User: How does this starting nanobody sit on its target, a porin from Acidithiobacillus?
Target: MNHNALGNESQIYGVDYEYSAGPWMIEPYFQYMHTPKAPLLGVTHAFDNYGGALLADYSFTNTVSLGARAEYLEVGGKPGEKLNSAAIGLTDLPADSHAWSITLTPTYQSGGFFARAELSYVTASCPTGYGFSGANGTNTTQLRGMVETGFMF
Starting nanobody: QVQLQESGGGLVQAGGSLRLSCAASGSSIDNYIVGWYRQAPGKQRELVAHSIGAFFTMYADSVKGRFTISRDNAKNTVYLQMNSLKPEDTAVYYCNARDFFKFQGSPSYWGQGTQVTVSS

Computed backbone of the complex, before any changes:
């Protein structure tokens, strides 16, 4: 059994709901994932991963809006163990880690023209003395910005 | 406003592997919910896999452990790695991207589809 087989043994439960009213669009998302232990792959305790996202967009006018996304993830299991399986998605962080992100996306659209900016901040905290790429238990952060423009027909 | 182009489909024997690609153009997909759907003849289109935000993926029960969704944001591309293919996986596979941050809605964009055929 390799690490990709852990995806077949995982139980993933998610709930998503989209709400639109007036200038608001709001979409909460929640997920729980349970992965049983697999001692032959070095996974000695089950993983319980949970978290969610809140996505919101507010329209100030017919042409100007602001989007926001907040996310939180908690990885439960034996501190420092990793699933090492891309098939499971949330498995790149070791157990006893948590992460969150904030993304802001202002948008202008008039006629066929649009312009959109994005600012995104992601941070994670991992157990001291256990592997997280590039950080020995220190926070790992990423800040990303983007601007795009174009025409829609 | 994003255009999606699928590729990588084809004919493969059961137990084999394929990698589907979905190249996006016209807009960055970093903030989109991206996913793969499939439709077999005479059946409704069904979800295969989603990637939501920075942390979350979800798979249909029938493909868990065999299929993996991923993204390469530098190439503006979404992938579906399909391993241990079964004849039941035969379908047209569609890439989908849904924009969170559109005024008055959440428009969804579809590719043209790519045929995957798994022979016994």
């Amino acid at each position: 059994m390799n690490h990709n087989a852990l995806g077949n043994e995982s139980q993933i439960y998610g709930v998503d709901y989209e709400y639109s009213a007036g200038p608001w669009m709001i979409e909460p998302y929640f997920q729980y994932m349970h992965t049983p232990k697999a001692p032959l792959l070095g996974v000695t305790h089950a993983f319980d991963n949970y978290g969610g996202a809140l996505l919101a967009d507010y329209s100030f006018t017919n042409t100007v809006s602001l989007g926001a996304r907040a996310e939180y993830l908690e990885v439960g299991g034996k501190p420092g163990e990793k699933l090492n399986s891309a098939a499971i998605g949330l498995t790149d962080l070791p157990a006893d880690s948590h992460a969150w992100s904030i993304t802001l996306t202002p948008t202008y659209q008039s006629g066929g023209f649009f312009a959109r900016a994005e600012l995104s901040y992601v941070t994670a905290s991992c157990p001291t003395g256990y592997g997280f790429s590039g950080a020995n238990g220190t926070n790992t952060t990423q800040l990303r910005g983007m601007v795009e423009t174009g025409f829609m027909f | 406003q994003v255009q999606l182009q699928e590729s990588g489909g084809g004919l493969v024997q059961a137990g084999g592997s394929l990698r589907l690609s979905c190249a996006a153009s016209g807009s960055s997909i970093d903030n989109y919910i991206v996913g793969w759907y499939r439709q077999a003849p005479g059946k409704q289109r069904e979800l295969v896999a989603h990637s939501i935000g920075a942390f979350f993926t979800m798979y249909a029960d029938s493909v868990k452990g065999r299929f993996t969704i991923s993204r390469d944001n530098a190439k503006n591309t979404v992938y579906l790695q399909m391993n241990s293919l079964k004849p039941e996986d035969t379908a047209v596979y569609y890439c989908n991207a849904r924009d969170f941050f559109k005024f008055q809605g959440s428009p969804s964009y579809w590719g043209q589809g790519t045929q995957v055929t798994v022979s016994s």

Reply: All structures and binding outcomes here are computed rather than measured. Numbering runs sequentially along each chain. The nanobody lies mostly against the porin's strands. Its CDR1 makes polar contacts around the porin's Glu118 and Arg144, CDR2 rests Phe55 and Phe56 on the sheet, and CDR3 adds salt bridges and aromatic packing.

User: What does A54E/Y59D do?

Reply: The variant is favored by the calculation and becomes the parent sequence. In CDR2, Glu54 keeps alanine's backbone hydrogen bond to the porin's Glu71 and adds a salt bridge to Arg144 and packing on Leu90 and Val122. These plausibly outweigh repulsion from Glu71, though neither mutation is isolated. Position 59 only grazes the target either way.

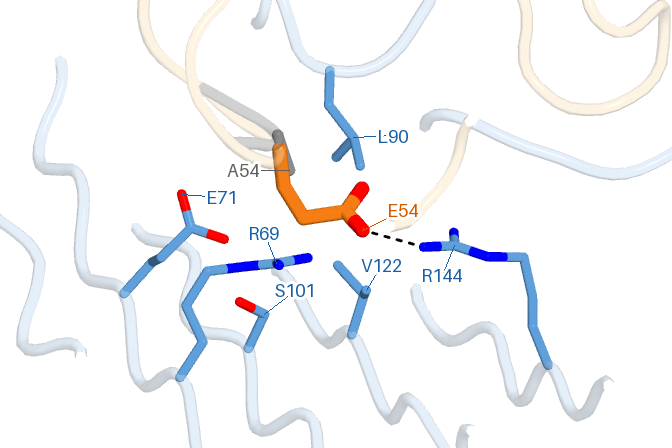
A54E near the porin's Glu71 and Arg144, with the old side chain gray, the new one orange and target residues blue. Throughout, dashed lines are the polar contacts of just the one model drawn; the discussion ignores those that don't recur across predictions.

User: And F56R/Y109F?

Reply: It ranks far lower, with no reliable placement. Phe56 lies against the porin's Tyr29, Gln31, Gly51 and Gly52, an uncharged patch that may suit arginine poorly. The nanobody's Tyr109 has no stable contact to lose, but could still contribute.

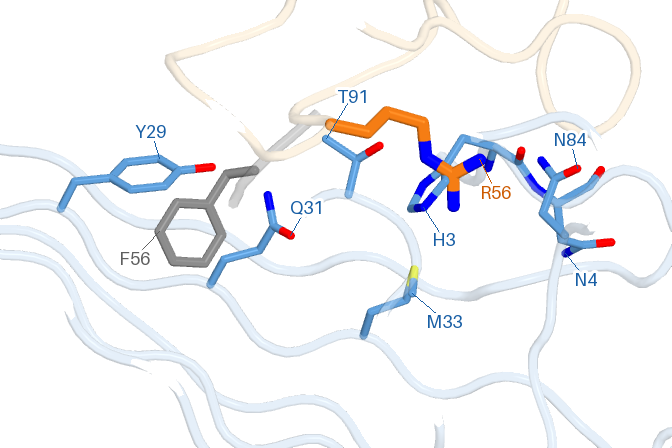
F56R, overlaid on the parent's pose, near the target's Tyr29 and Gln31.

User: What about G53N/Q104L?

Reply: The predicted effect is strongly negative, and the binding position becomes uncertain. Gly53 in CDR2 skims the porin's Arg69 and Glu71, perhaps leaving little room for asparagine. Gln104 in CDR3 has a backbone hydrogen bond to the porin's Gln109. Either mutation could be responsible.

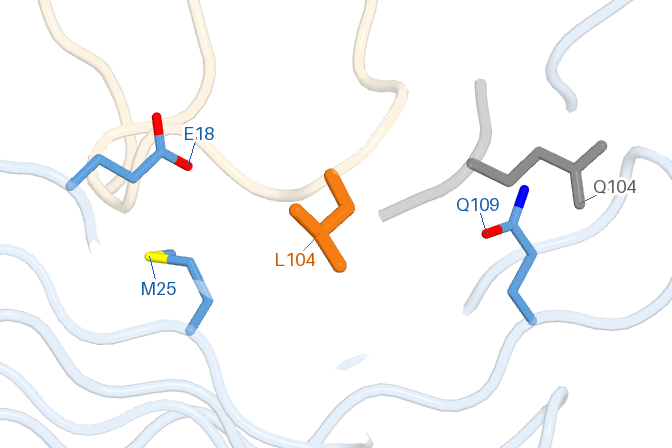
Q104L, overlaid on the parent's pose, near the target's Glu18, Met25 and Gln109.

User: How does S27T/F56N fare?

Reply: It is expected to be a weaker binder. Thr27 preserves serine's contacts with the porin's Glu148. Asn56 still touches the target's Tyr29 and hydrogen-bonds to Glu71, but leaves Gln31, Gly51 and Gly52, so lost packing is the likelier cause.

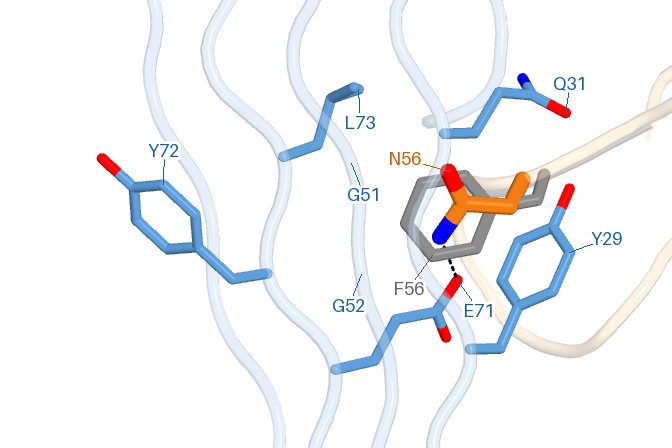
F56N near the target's Tyr29, Gly51, Gly52 and Glu71.

User: What happens with Y32D/F56P?

Reply: It is heavily disfavored, and no dependable arrangement emerges. The mutations remove Tyr32, which hydrogen-bonds to the porin's Glu148, and the Phe56 ring. Aspartate might repel that glutamate, while proline might distort CDR2.

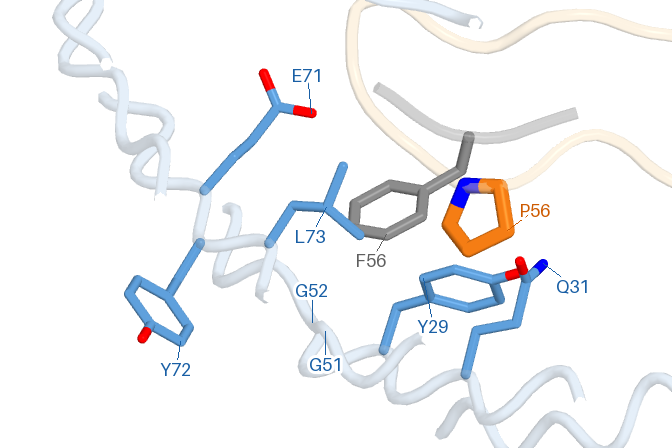
F56P, overlaid on the parent's pose, near the target's Tyr29 and Gln31.

User: And E54D/G105E?

Reply: This ranks much lower, without a trustworthy fit. The shorter Asp54 may not reach the porin's Arg144 as glutamate does. Alternatively, replacing Gly105, which just brushes the target's Met152, may constrain CDR3.

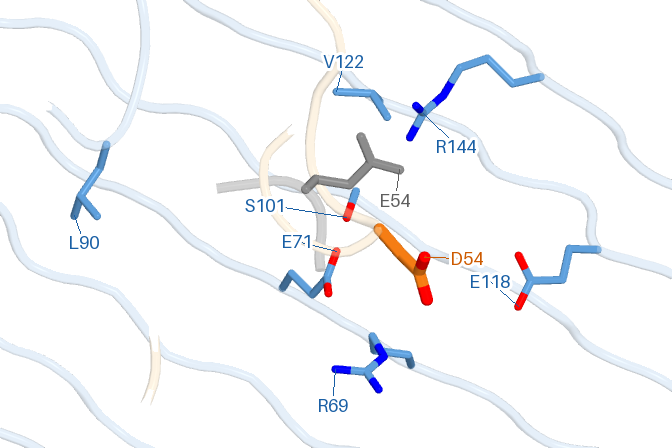
E54D near the target's Arg69, Glu71 and Arg144.

User: What does Y32H/E54P change?

Reply: The predicted effect is negative. His32 loses tyrosine's hydrogen bond to the porin's Glu148. Pro54 still contacts the target's Glu71 and Leu90, but gives up the Arg144 salt bridge and the backbone bond to Glu71. Both losses could matter.

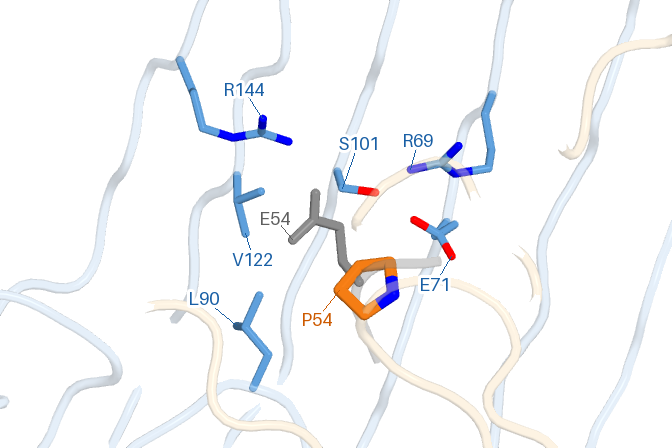
E54P near the target's Glu71, Leu90 and Arg144.

User: What about Q104R alone?

Reply: It ranks about level, and the parent sequence stays. Arg104 keeps the backbone bond to the porin's Gln109 and adds a hydrogen bond to Gly111's backbone, with no evident benefit.

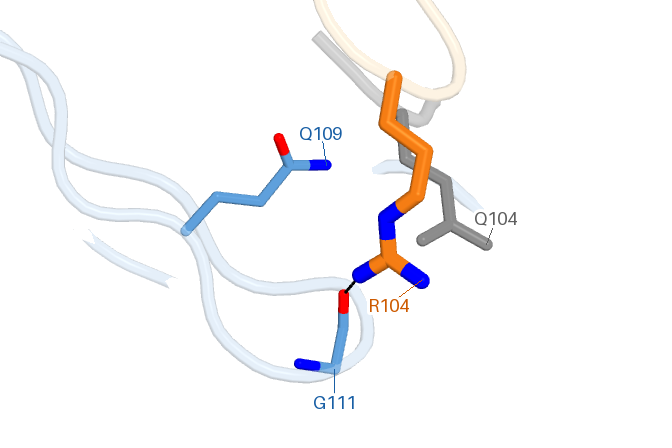
Q104R near the target's Gln109 and Gly111.

User: And N31T?

Reply: It is expected to be a stronger binder and is carried forward. In CDR1, Thr31 retains asparagine's hydrogen bond to the porin's Glu118 and also packs against it. The nanobody shifts, bringing its Ile33 onto the target's Leu55, Met58 onto Ile12 and Arg98 into a salt bridge with Glu18. A compact, branched side chain may allow better seating.

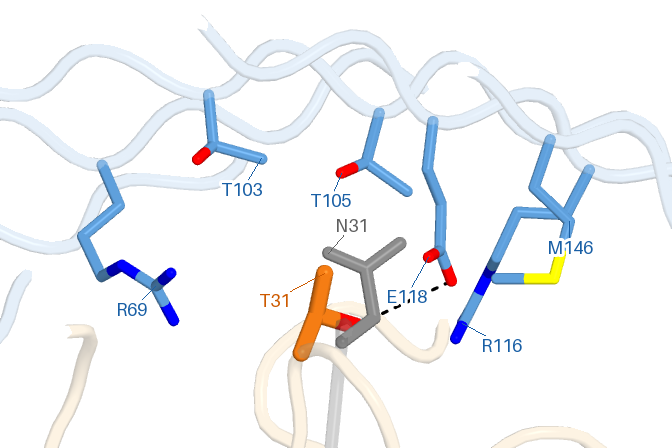
N31T near the target's Arg69, Arg116 and Glu118.

User: How does D30Q/G53A compare?

Reply: The calculation disfavors it. Gln30 avoids aspartate's repulsion from the porin's Glu118 and hydrogen-bonds to it, but trades the Arg144 salt bridge for a hydrogen bond. Ala53 presses on the target's Arg69, which loses a salt bridge that Glu54 makes in the current parent. Weaker charge pairing may explain the drop.

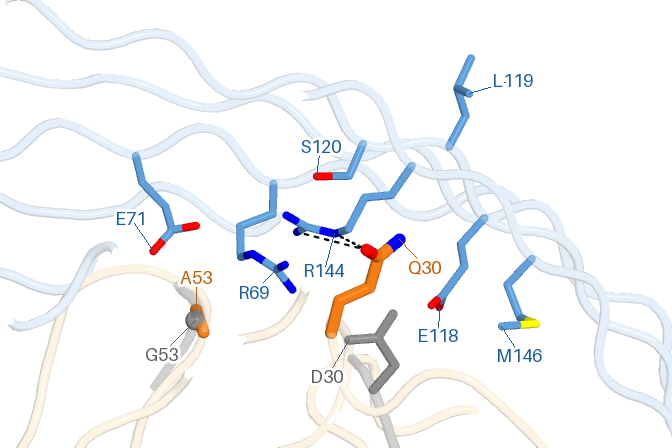
D30Q and G53A near the target's Arg69, Glu118 and Arg144.

User: What about T31D/F101W?

Reply: It ranks lower. Asp31 forms a salt bridge with the porin's Arg69 but puts negative charge beside Glu118. In CDR3, Trp101 extends phenylalanine's packing on the target's Gly67, Ala68 and Thr105 to Leu55, Asp57 and Arg69. However, the nanobody moves, and its Ile33 and Met58 contacts and the Glu54 bridge to Arg69 disappear, possibly outweighing those gains.

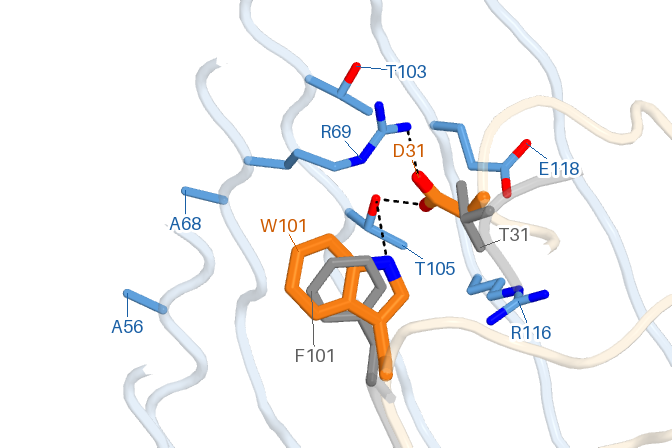
F101W and T31D near the target's Ala68, Arg69, Thr105 and Glu118.

User: And T31A/F56Y?

Reply: It is expected to be a much weaker binder. Ala31 cannot make threonine's hydrogen bond to the porin's Glu118. Tyr56 keeps most of the ring packing and bonds to the target's backbone at Gly52 and Tyr72, yet the nanobody's Thr57 loses its bond to Gln31 and Arg98 its bridge to Glu27. The two mutations' effects cannot be separated.

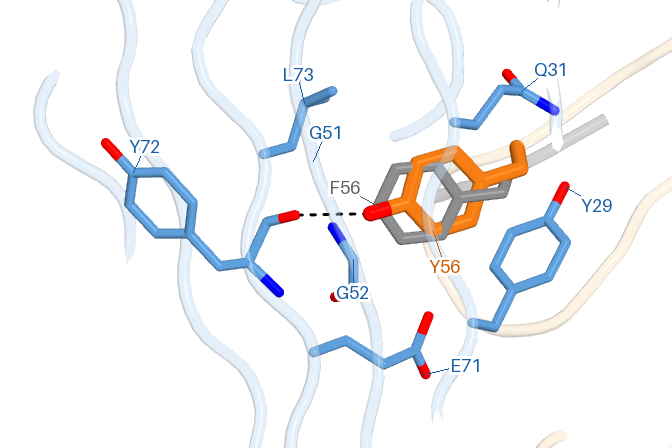
F56Y near the target's Tyr29, Gln31, Gly52 and Tyr72.

User: What does F56L/F101Y do?

Reply: Its predicted effect is negative. Leu56 leaves the porin's Tyr29, Gln31 and Leu73, packs on Gly51, Gly52 and Ala53, and gains a backbone bond to Glu71. Tyr101 hydrogen-bonds to the target's Thr105 but loses Ala68 packing and a backbone bond to Arg116. The nanobody also shifts, and the cause remains unclear.

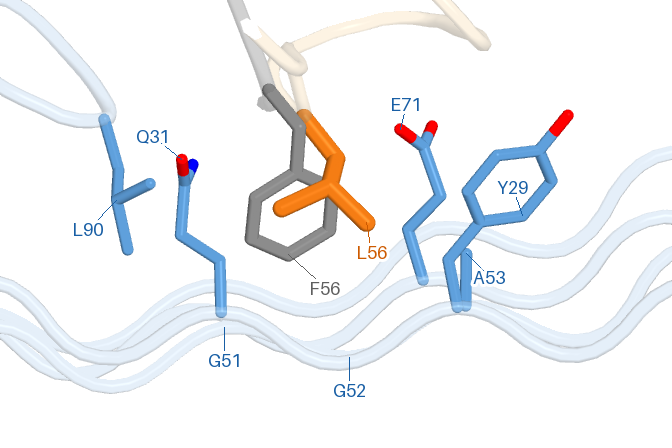
F56L near the target's Gly51, Gly52, Ala53 and Glu71.

User: And F55L/F56L?

Reply: This variant ranks higher and becomes the parent sequence. Leu55 retains most of phenylalanine's packing, including the porin's Leu73, Leu90, Trp100 and Val122. Leu56 covers the target's Gly51, Gly52, Ala53 and Leu73, and both leucines gain backbone bonds to Glu71. Smaller hydrophobic side chains may let CDR2 settle against that strand. Since F56L also appears in a disfavored variant, its value may depend on its partner.

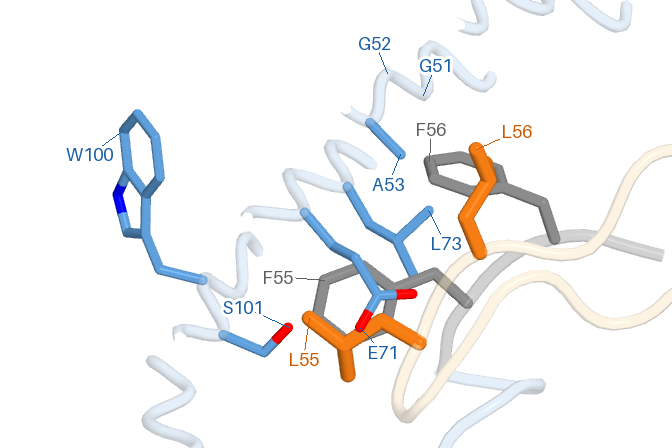
F55L and F56L near the target's Gly52, Glu71, Leu73 and Trp100.

User: What about T57N/Q104R?

Reply: It is disfavored by the calculation. Asn57 keeps the backbone bond to the porin's Gln31, and Arg104 gains a hydrogen bond to Gln109. Nearby, the nanobody's Met58 leaves the target's Tyr29 and Phe30, and its Leu55 leaves Val122. Q104R alone is neutral in an earlier parent, which tentatively implicates T57N.

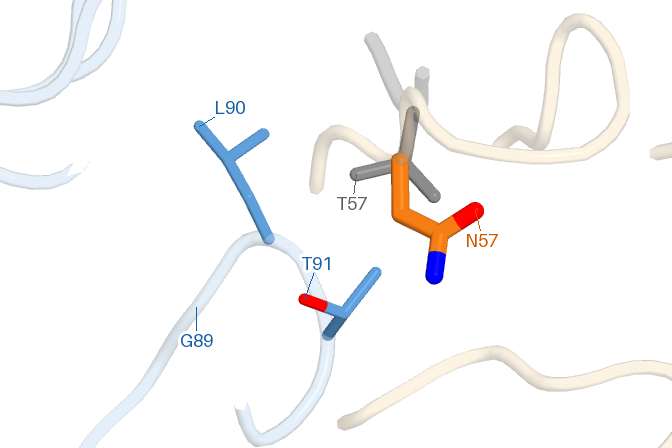
T57N near the target's Gly89, Leu90 and Thr91.

User: And G53E?

Reply: It ranks far lower, with no credible docking position. Glutamate adds bulk and charge beside the porin's Arg69 and Glu71. Variants carrying asparagine or alanine here also drop, suggesting that this spot needs glycine's small size or flexibility.

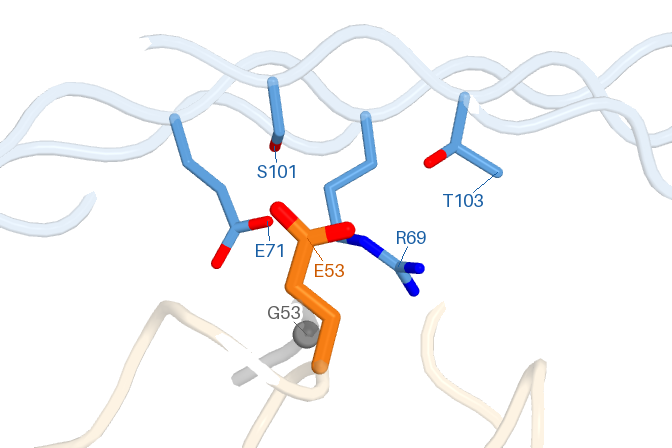
G53E, overlaid on the parent's pose, near the target's Arg69 and Glu71.

User: Which design is best overall?

Reply: The one carrying N31T/A54E/F55L/F56L/Y59D ranks far above the start, with a confidently modelled interface.
Final nanobody: QVQLQESGGGLVQAGGSLRLSCAASGSSIDTYIVGWYRQAPGKQRELVAHSIGELLTMDADSVKGRFTISRDNAKNTVYLQMNSLKPEDTAVYYCNARDFFKFQGSPSYWGQGTQVTVSS

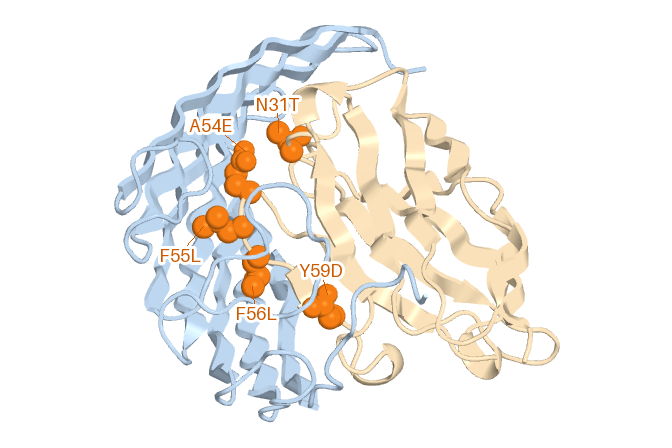
The final complex, with the porin pale blue, the nanobody pale orange and side chains differing from the start as orange spheres.

User: What does this porin want from a binder?

Reply: The predictions favor a CDR2 close against the sheet: glycine at 53, glutamate at 54 reaching the porin's Arg144, and leucines at 55 and 56 that pack while their backbone bonds to Glu71. In CDR1 they favor threonine at 31 against the target's Glu118. The best design also retains salt bridges from its Asp30 to Arg144, Arg98 to Glu18 and Glu27, and Asp99 to Arg116, plus packing by its Phe100 and Phe101.

They argue against a side chain at 53 and, on evidence from paired mutations only, against polar residues or proline at 56, aspartate or alanine at 31, and replacing Tyr32, Glu54, Thr57 or Phe101. Extra local contacts often bring no predicted gain when others are lost elsewhere.